Scientist: The target is a nucleotidyltransferase substrate binding protein from Gammaproteobacteria.

Target sequence: MLYLNVEHLRRCMQTLDSSLTFYRKAEPDSIDQEVFRNAIIKSYELTQETAFKLLKKALKAYGHGGKKLESIPIKTFCAWLLIMT

Starting binder: SAYAEAVLRNAAFARPYLDPKNAAILDRIVRQVRELGPDAEPEDIDFSGISDDDLEEFTEAQMRAGRRSLEELLDTEEAEAFRFNMEAFERLLQ

Here is the predicted structure of the unmutated complex.
């Protein structure tokens, strides 16, 4: 029923990957290095937030056959949380 | 396996930045993964005795701890472990 679009998550992940790569190439203590440091931190946060929102949506869709439509199976999320990072 | 290895690695990075209550939850997950061995799977993890509210708090604390550890590890080779595991996430959605 619900289509899960992972394209935004993929772009966030790609931004993180690129930012890490360019951070390592940048001159130490340069303005460019600081820009990439900030991009790493922001894109990591966005990647986590985007993945969490998609997971909640997917787990709610999975639970439609059950009685609760409002809550995520938090145990399922916890079991998978550490593998996604 | 990939699950067991990722859990142990990522837990080690986050552990220093967790308060004692959430660190105990993480230690419980790590203990179970070590006991189950390389074939541990997400569905094997037992969360009995931990309320849904405490698990929700743990997920938020773990994500903050991950970001904190990245900030501290950024100038080290260990920062490479912070790339997002898209394949694992897509497997979870299936």
């Amino acid at each position: 029923m619900l289509y899960l679009n992972v394209e935004h998550l993929r772009r966030c992940m790609q931004t993180l990957d690129s930012s890490l790569t360019f951070y390592r190439k940048a001159e130490p203590d340069s303005i460019d290095q600081e820009v990439f440091r900030n991009a790493i931190i922001k894109s990591y946060e966005l990647t986590q937030e985007t993945a969490f929102k998609l997971l909640k949506k997917a787990l709610k869709a999975y639970g439609h056959g059950g009685k609760k439509l409002e809550s995520i199976p938090i145990k399922t999320f916890c079991a998978w949380l550490l593998i996604m990072t | 396996s990939a699950y067991a290895e990722a859990v142990l690695r990522n837990a080690a990075f986050a552990r220093p930045y967790l308060d004692p209550k959430n660190a105990a939850i993480l230690d419980r997950i790590v203990r179970q993964v070590r006991e189950l061995g390389p074939d541990a799977e997400p569905e094997d993890i037992d969360f009995s005795g931990i309320s849904d509210d405490d698990l929700e708090e743990f997920t938020e604390a773990q994500m903050r701890a991950g970001r904190r550890s990245l900030e501290e590890l950024l100038d080290t080779e260990e920062a490479e472990a912070f790339r997002f595991n898209m394949e694992a996430f897509e497997r979870l959605l299936q």

All structures and binding outcomes here are computed predictions, not measurements.

The first design changes the binder by Glu56→Tyr + Glu90→Lys. Glu56 only grazes target Ile74, while Glu90 forms a salt bridge with target Arg10. What happens?

Colleague: It is a far poorer predicted binder, so the start remains the incumbent. No reliable placement emerges, leaving the new contacts unknown. Lysine may repel target Arg10, though the tyrosine could also contribute.

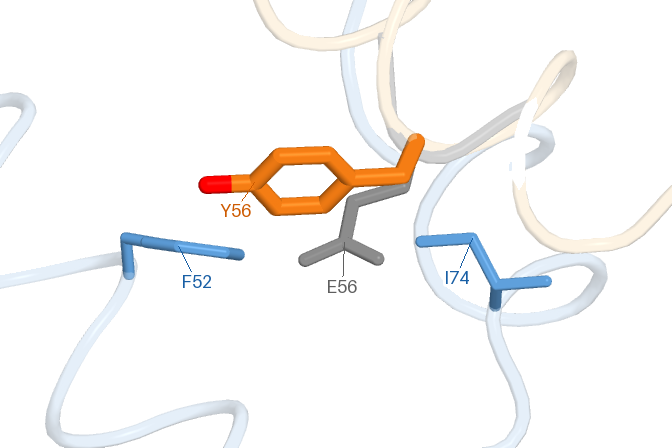
Binder Glu56→Tyr near target Phe52 and Ile74, with the old side chain gray, the new one orange and target residues blue. Only one of the repeated predictions is pictured each time, with dashes for its possible hydrogen bonds; the discussion ignores those that don't recur across predictions.

Scientist: What about Glu56→Gly + Ala79→Glu + Ala81→Val? The old residues brush the target: Glu56 at Ile74, Ala79 at Leu20 and Arg24, and Ala81 at Thr85.

Colleague: That gives a much poorer predicted binder. Val81 meets target Leu20, Glu79 skims target Arg24, and Gly56 has no lasting contact. Binder Arg83 loses its salt bridge to target Asp17. Glycine might also destabilize the binder's third helix.

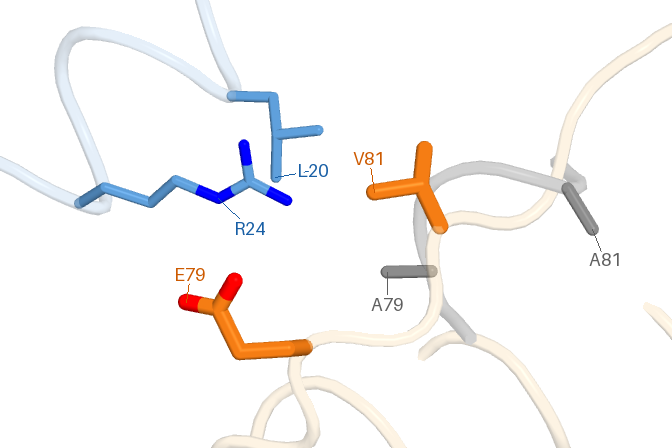
Binder Ala79→Glu + Ala81→Val with target Leu20 and Arg24.

Scientist: Next is Tyr3→Glu + Arg9→Met + Leu70→Glu. Tyr3 lies against target Ala79 and Ile83, hydrogen-bonding to the former's backbone. Arg9 has no stable partner, and Leu70 rests on target Ile40, Ile41 and Tyr44.

Colleague: This is a far poorer predicted binder. Glu3 hardly reaches target Ile83. Glu70 keeps target Ile41 and pairs with target Arg37, but that salt bridge probably cannot repay the lost hydrophobic packing.

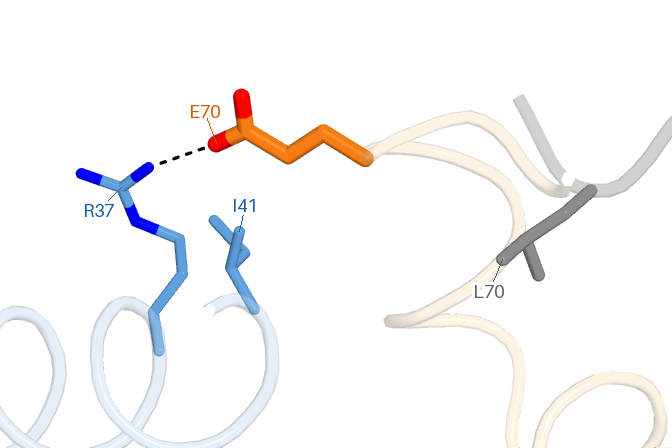
Binder Leu70→Glu with target Arg37 and Ile41.

Scientist: And Ala88→Gly + Phe89→Thr, in the binder's fourth helix? Ala88 grazes target Trp80 and Ile83, while Phe89 nestles among target Leu9, Ala51, Leu54 and Met84.

Colleague: The pair makes a poorer predicted binder. On the target, Thr89 retains only Met84 and Gly88 just brushes Ile83. Threonine seems too small for this hydrophobic pocket, and glycine may loosen the helix.

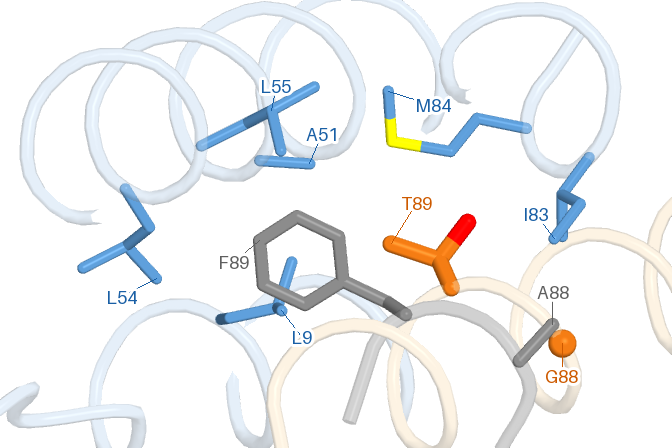
Binder Ala88→Gly + Phe89→Thr with target Leu9, Ala51, Leu54, Leu55, Ile83 and Met84.

Scientist: How does Phe58→Ile + Leu74→Val fare? Phe58 lightly touches target Cys78, and Leu74, in a binder loop, sits against target Tyr23, Arg37 and Ile40.

Colleague: It is a poorer predicted binder than the incumbent. Ile58 has no steady partner, and Val74 meets target Arg37 and Ile41. The binder shifts, and its first helix loses contacts with target Ile83. The smaller side chains may seat it less well.

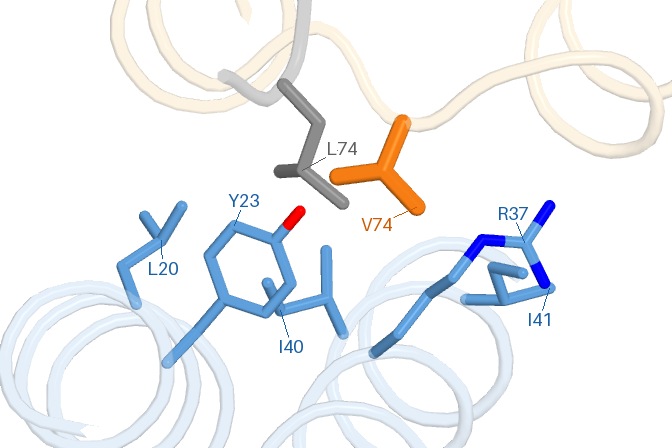
Binder Leu74→Val with target Leu20, Tyr23, Arg37, Ile40 and Ile41.

Scientist: Consider Arg9→Met + Asp75→Ser + Leu92→Ile. Arg9 makes no lasting contact, Asp75 hydrogen-bonds to target Tyr23 and pairs with target Arg37, and Leu92 leans on target Trp80.

Colleague: The result is a poorer predicted binder. Ile92 still meets target Trp80, but neither Met9 nor Ser75 holds the target. Losing the aspartate's polar links is a plausible cause, though it is not isolated.

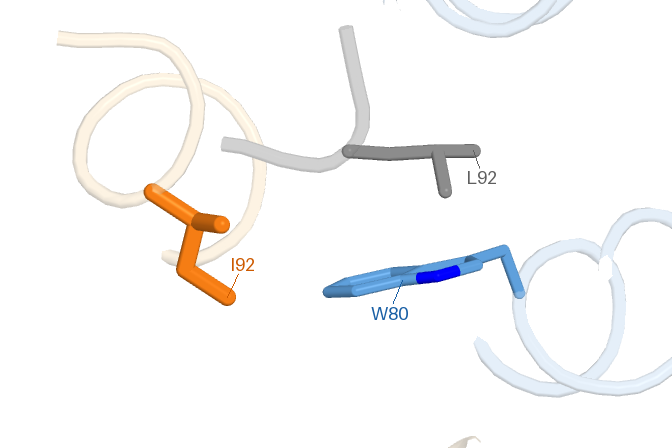
Binder Leu92→Ile with target Trp80.

Scientist: What of Tyr3→Phe + Met63→Gln + Glu78→Arg? Tyr3 has its hydrogen bond and packing around target Ala79 and Ile83, Met63 contacts target Gln48 and Phe52, and Glu78 has no steady partner.

Colleague: This is a better predicted binder and becomes the incumbent, carrying all three changes forward. Phe3 keeps the packing without the hydrogen bond, Gln63 keeps the same neighbours, and Arg78 hydrogen-bonds to target Tyr44. That added link may help, but no single change can take the credit.

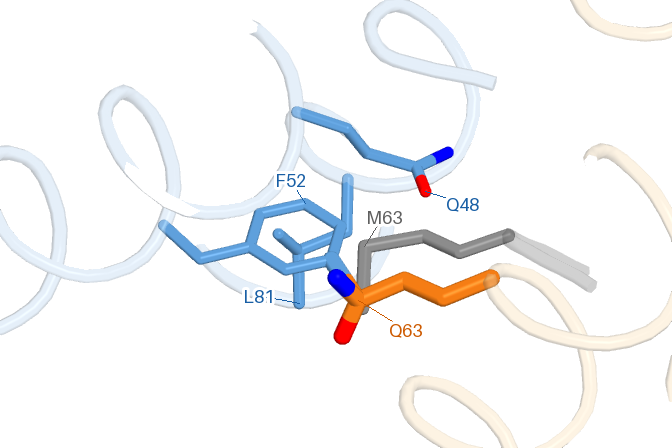
Binder Met63→Gln with target Gln48, Phe52 and Leu81.

Scientist: Then comes Met86→Ile + Leu92→Phe. In the incumbent, Met86 touches target Met13, Thr47 and Met84, and Leu92 touches target Trp80.

Colleague: Together they make a better predicted binder, so both join the incumbent. Each keeps its partners, with Ile86 adding target Leu9 and Phe92 adding target Thr76. The binder's fourth helix probably fills this largely nonpolar surface more completely.

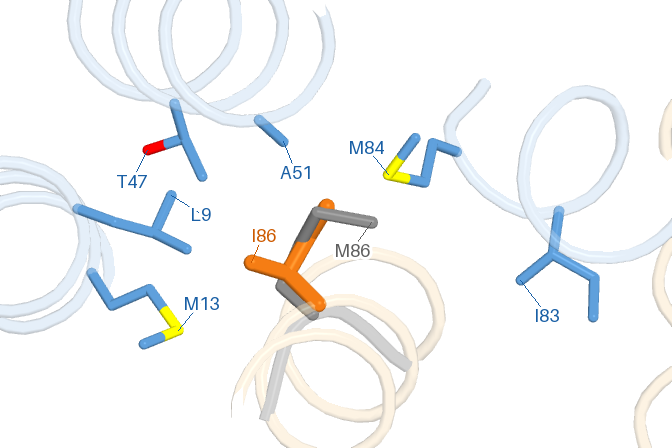
Binder Met86→Ile with target Leu9, Met13, Thr47, Ala51, Ile83 and Met84.

Scientist: What follows from Thr59→Ile + Leu74→Pro? Thr59 rests on target Leu81, and Leu74 on target Tyr23, Arg37 and Ile40.

Colleague: A poorer predicted binder. Ile59 adds target Ile74 and Cys78, but Pro74 trades the leucine's packing for a backbone hydrogen bond to target Tyr23. As with valine earlier, the loop may miss leucine's reach.

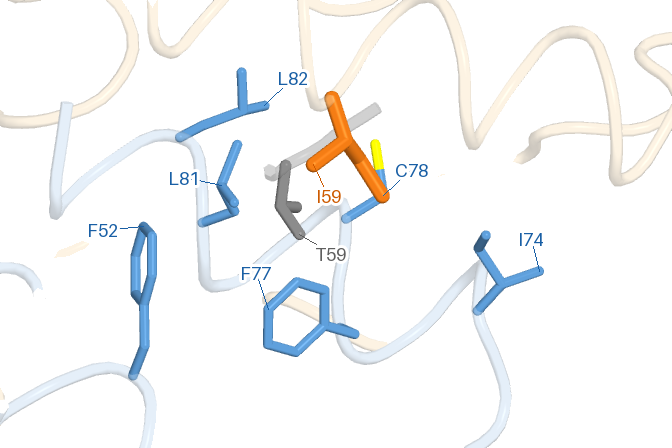
Binder Thr59→Ile with target Phe52, Ile74, Phe77, Cys78, Leu81 and Leu82.

Scientist: Now take Arg78→Gln + Glu90→Arg. Arg78 hydrogen-bonds to target Tyr44, while Glu90 lies against target Val6 and forms its salt bridge with target Arg10.

Colleague: That design is a much poorer predicted binder. Gln78 only skims target Tyr44. Arg90 touches target Val6, Leu9 and Arg10, but the salt bridge is gone. Putting like charges together probably hurts, and the lost hydrogen bond may too.

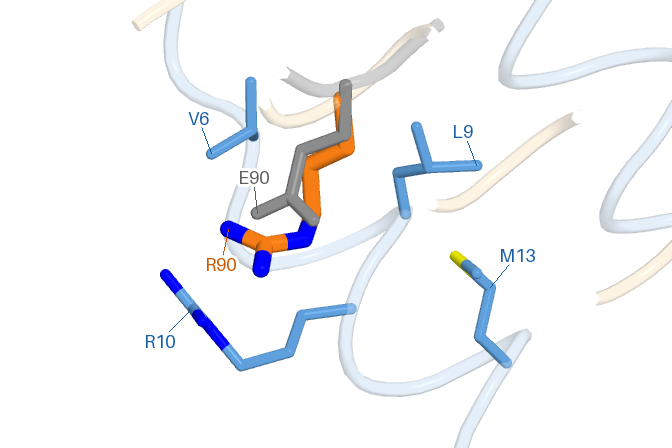
Binder Glu90→Arg with target Val6, Leu9, Arg10 and Met13.

Scientist: And Leu70→Glu + Ile86→Leu? Leu70 now contacts target Tyr44, and Ile86 sits among target Leu9, Met13, Thr47 and Met84.

Colleague: It comes out a far poorer predicted binder, with no dependable arrangement to read contacts from. Both designs with binder Glu70 fare badly, suggesting that a charge suits this hydrophobic spot poorly, although neither isolates it.

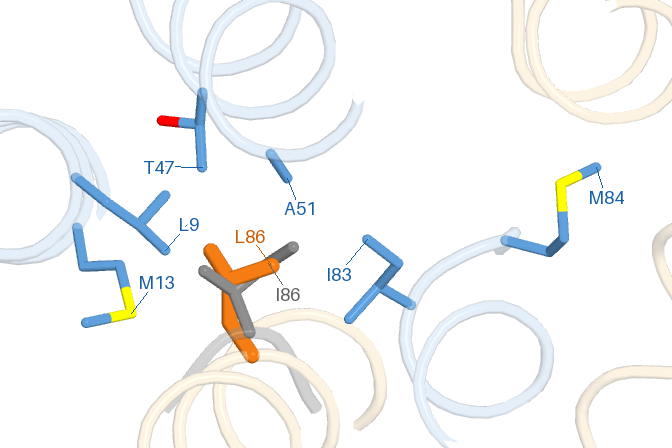
Binder Ile86→Leu with target Leu9, Met13, Thr47, Ala51, Ile83 and Met84.

Scientist: How about Glu43→Asp + Gln63→Leu + Arg83→Glu? Glu43 grazes target Lys75, and Gln63 meets target Gln48 and Phe52. Arg83 lies along target Met13, Leu16 and Asp17, forming a salt bridge with the aspartate.

Colleague: These yield a much poorer predicted binder, which shifts on the target. Asp43 still grazes target Lys75, Leu63 adds target Trp80, and Glu83 instead hydrogen-bonds through its backbone to target Thr85. Repulsion from target Asp17 could contribute to the move.

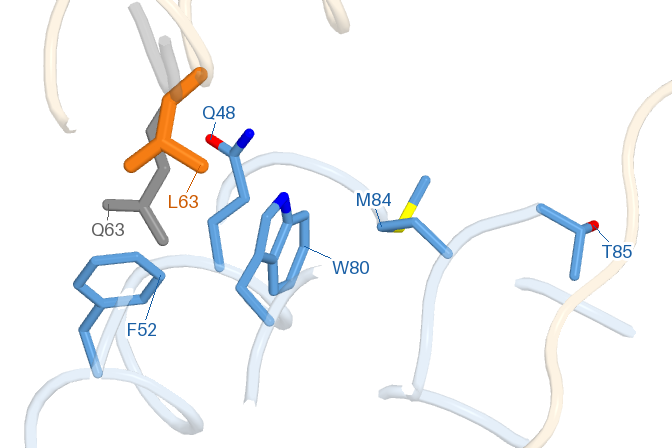
Binder Gln63→Leu with target Gln48, Phe52, Trp80, Met84 and Thr85.

Scientist: Next is Phe82→Thr + Ala88→Val + Phe89→Lys. Phe82 contacts target Leu16, Tyr44, Thr47, Gln48 and Met84. Ala88 brushes target Trp80, and Phe89 fits among target Ala51, Leu55, Trp80 and Met84.

Colleague: This is a far poorer predicted binder. The binder moves, leaving Thr82 faintly touching target Pro28 and Asp29, and Val88 and Lys89 without stable partners. Removing both rings likely strips the fourth helix of its hydrophobic anchors.

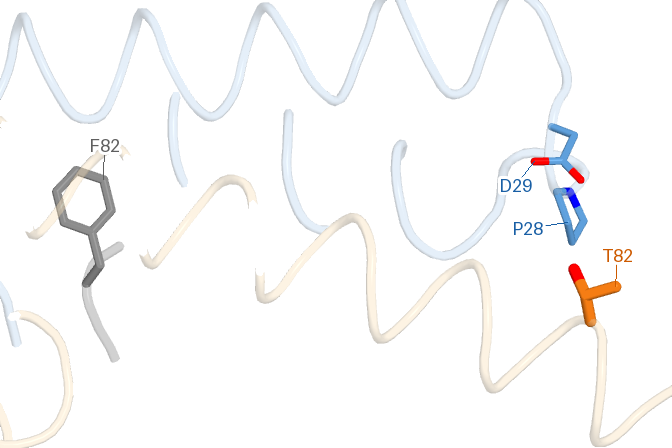
Binder Phe82→Thr with target Pro28 and Asp29.

Scientist: What does Phe47→Asp + Glu80→Gly + Leu93→Val do? Phe47 rests on target Lys75 and Cys78, Glu80 pairs with target Arg24, and Leu93 meets target Leu4 and Leu54.

Colleague: It produces a poorer predicted binder. Asp47 only grazes target Lys75, Gly80 skims target Leu20, and Val93 keeps just target Leu4. Reduced packing and the missing salt bridge could each matter.

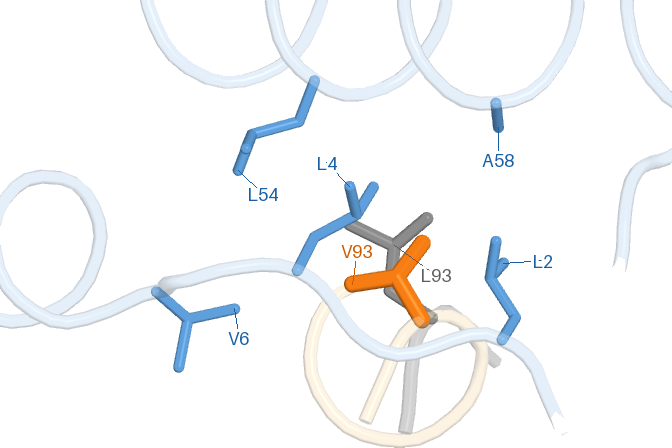
Binder Leu93→Val with target Leu2, Leu4, Val6, Leu54 and Ala58.

Scientist: And Phe47→Gln + Glu90→Gln + Leu93→Gln? Binder Phe47 and Leu93 start with those same contacts, and Glu90 with target Val6 and Arg10.

Colleague: That is a far poorer predicted binder, and its position on the target is uncertain. Neutral, polar glutamine presumably replaces neither the hydrophobic side chains nor the charge facing target Arg10.

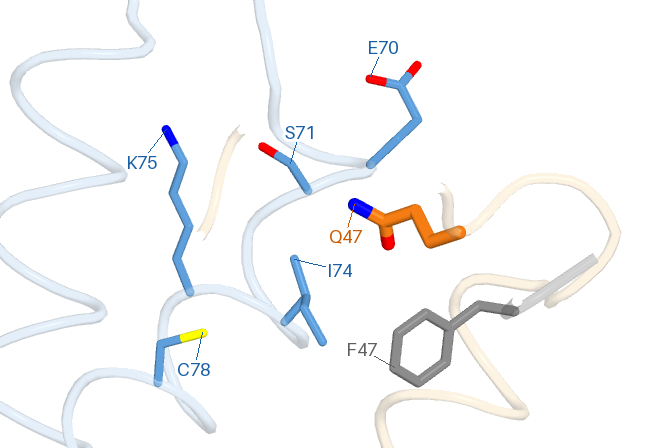
Binder Phe47→Gln with target Glu70, Ser71, Ile74, Lys75 and Cys78.

Scientist: Consider Arg78→Trp + Phe89→Tyr. Arg78 has its hydrogen bond to target Tyr44, and Phe89 its pocket of target Ala51, Leu55, Trp80 and Met84.

Colleague: The design is a much poorer predicted binder. Trp78 lies against target Thr85 instead. Tyr89 keeps most of the packing and hydrogen-bonds to the backbones of target Ala51 and Leu55. Burying its hydroxyl may cost more than those bonds return, or losing the arginine may dominate.

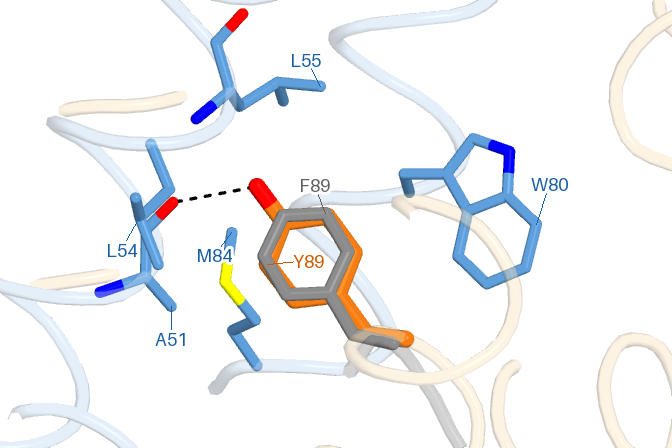
Binder Phe89→Tyr with target Ala51, Leu54, Leu55, Trp80 and Met84.

Scientist: What about Glu43→Asp + Gln63→Leu + Thr76→Ser? Glu43 brushes target Lys75, Gln63 contacts target Gln48 and Phe52, and Thr76 sits on target Leu20 and Tyr23.

Colleague: Against the incumbent, it is a far poorer predicted binder. Asp43 hydrogen-bonds to target Thr76, Leu63 adds target Leu81, and binder Ser76 exchanges its packing for a backbone hydrogen bond to target Arg24. Threonine's methyl group may matter, but these contacts do not readily explain so large a drop.

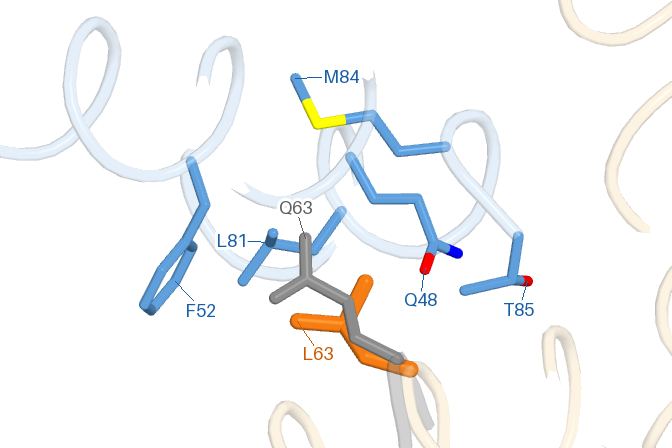
Binder Gln63→Leu with target Gln48, Phe52, Leu81, Met84 and Thr85.

Scientist: Which design is best overall?

Colleague: The incumbent, carrying Tyr3→Phe + Met63→Gln + Glu78→Arg + Met86→Ile + Leu92→Phe. It is a far better predicted binder than the start, with a confidently modelled interface.

Final sequence: SAFAEAVLRNAAFARPYLDPKNAAILDRIVRQVRELGPDAEPEDIDFSGISDDDLEEFTEAQQRAGRRSLEELLDTERAEAFRFNIEAFERFLQ

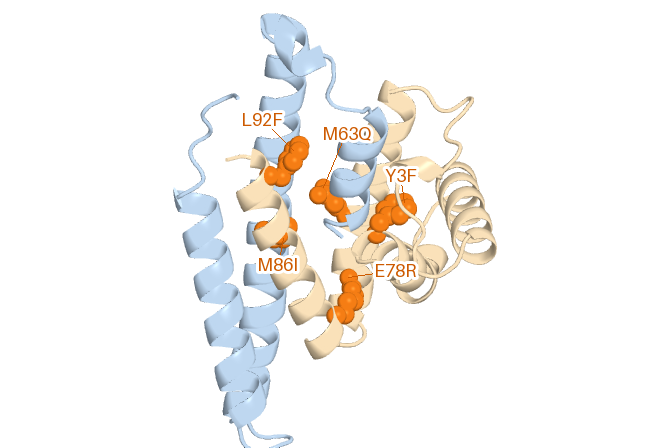
The final complex, with the target pale blue, the binder pale orange and side chains that differ from the start as orange spheres.

Scientist: So what does this target want from a binder?

Colleague: The changes come in groups, so individual preferences are inferred. The predictions favor a hydrophobic face on the binder's fourth helix: phenylalanines at 82, 89 and 92, isoleucine at 86 and leucine at 93. Binder Phe3, Phe47, Leu70, Leu74 and Thr76 extend the packing. Around it, they favor complementary polar partners: binder Glu90 with target Arg10, binder Arg83 with target Asp17, binder Glu80 with target Arg24, and binder Arg78 with target Tyr44.

They disfavor designs that remove or reverse those charges, shrink the hydrophobic anchors or make them polar. Glycine in the helices and the pair Glu43→Asp + Gln63→Leu also appear only in poorer predicted binders. A new hydrogen bond or salt bridge is no assurance of better predicted binding when it comes at the expense of packing.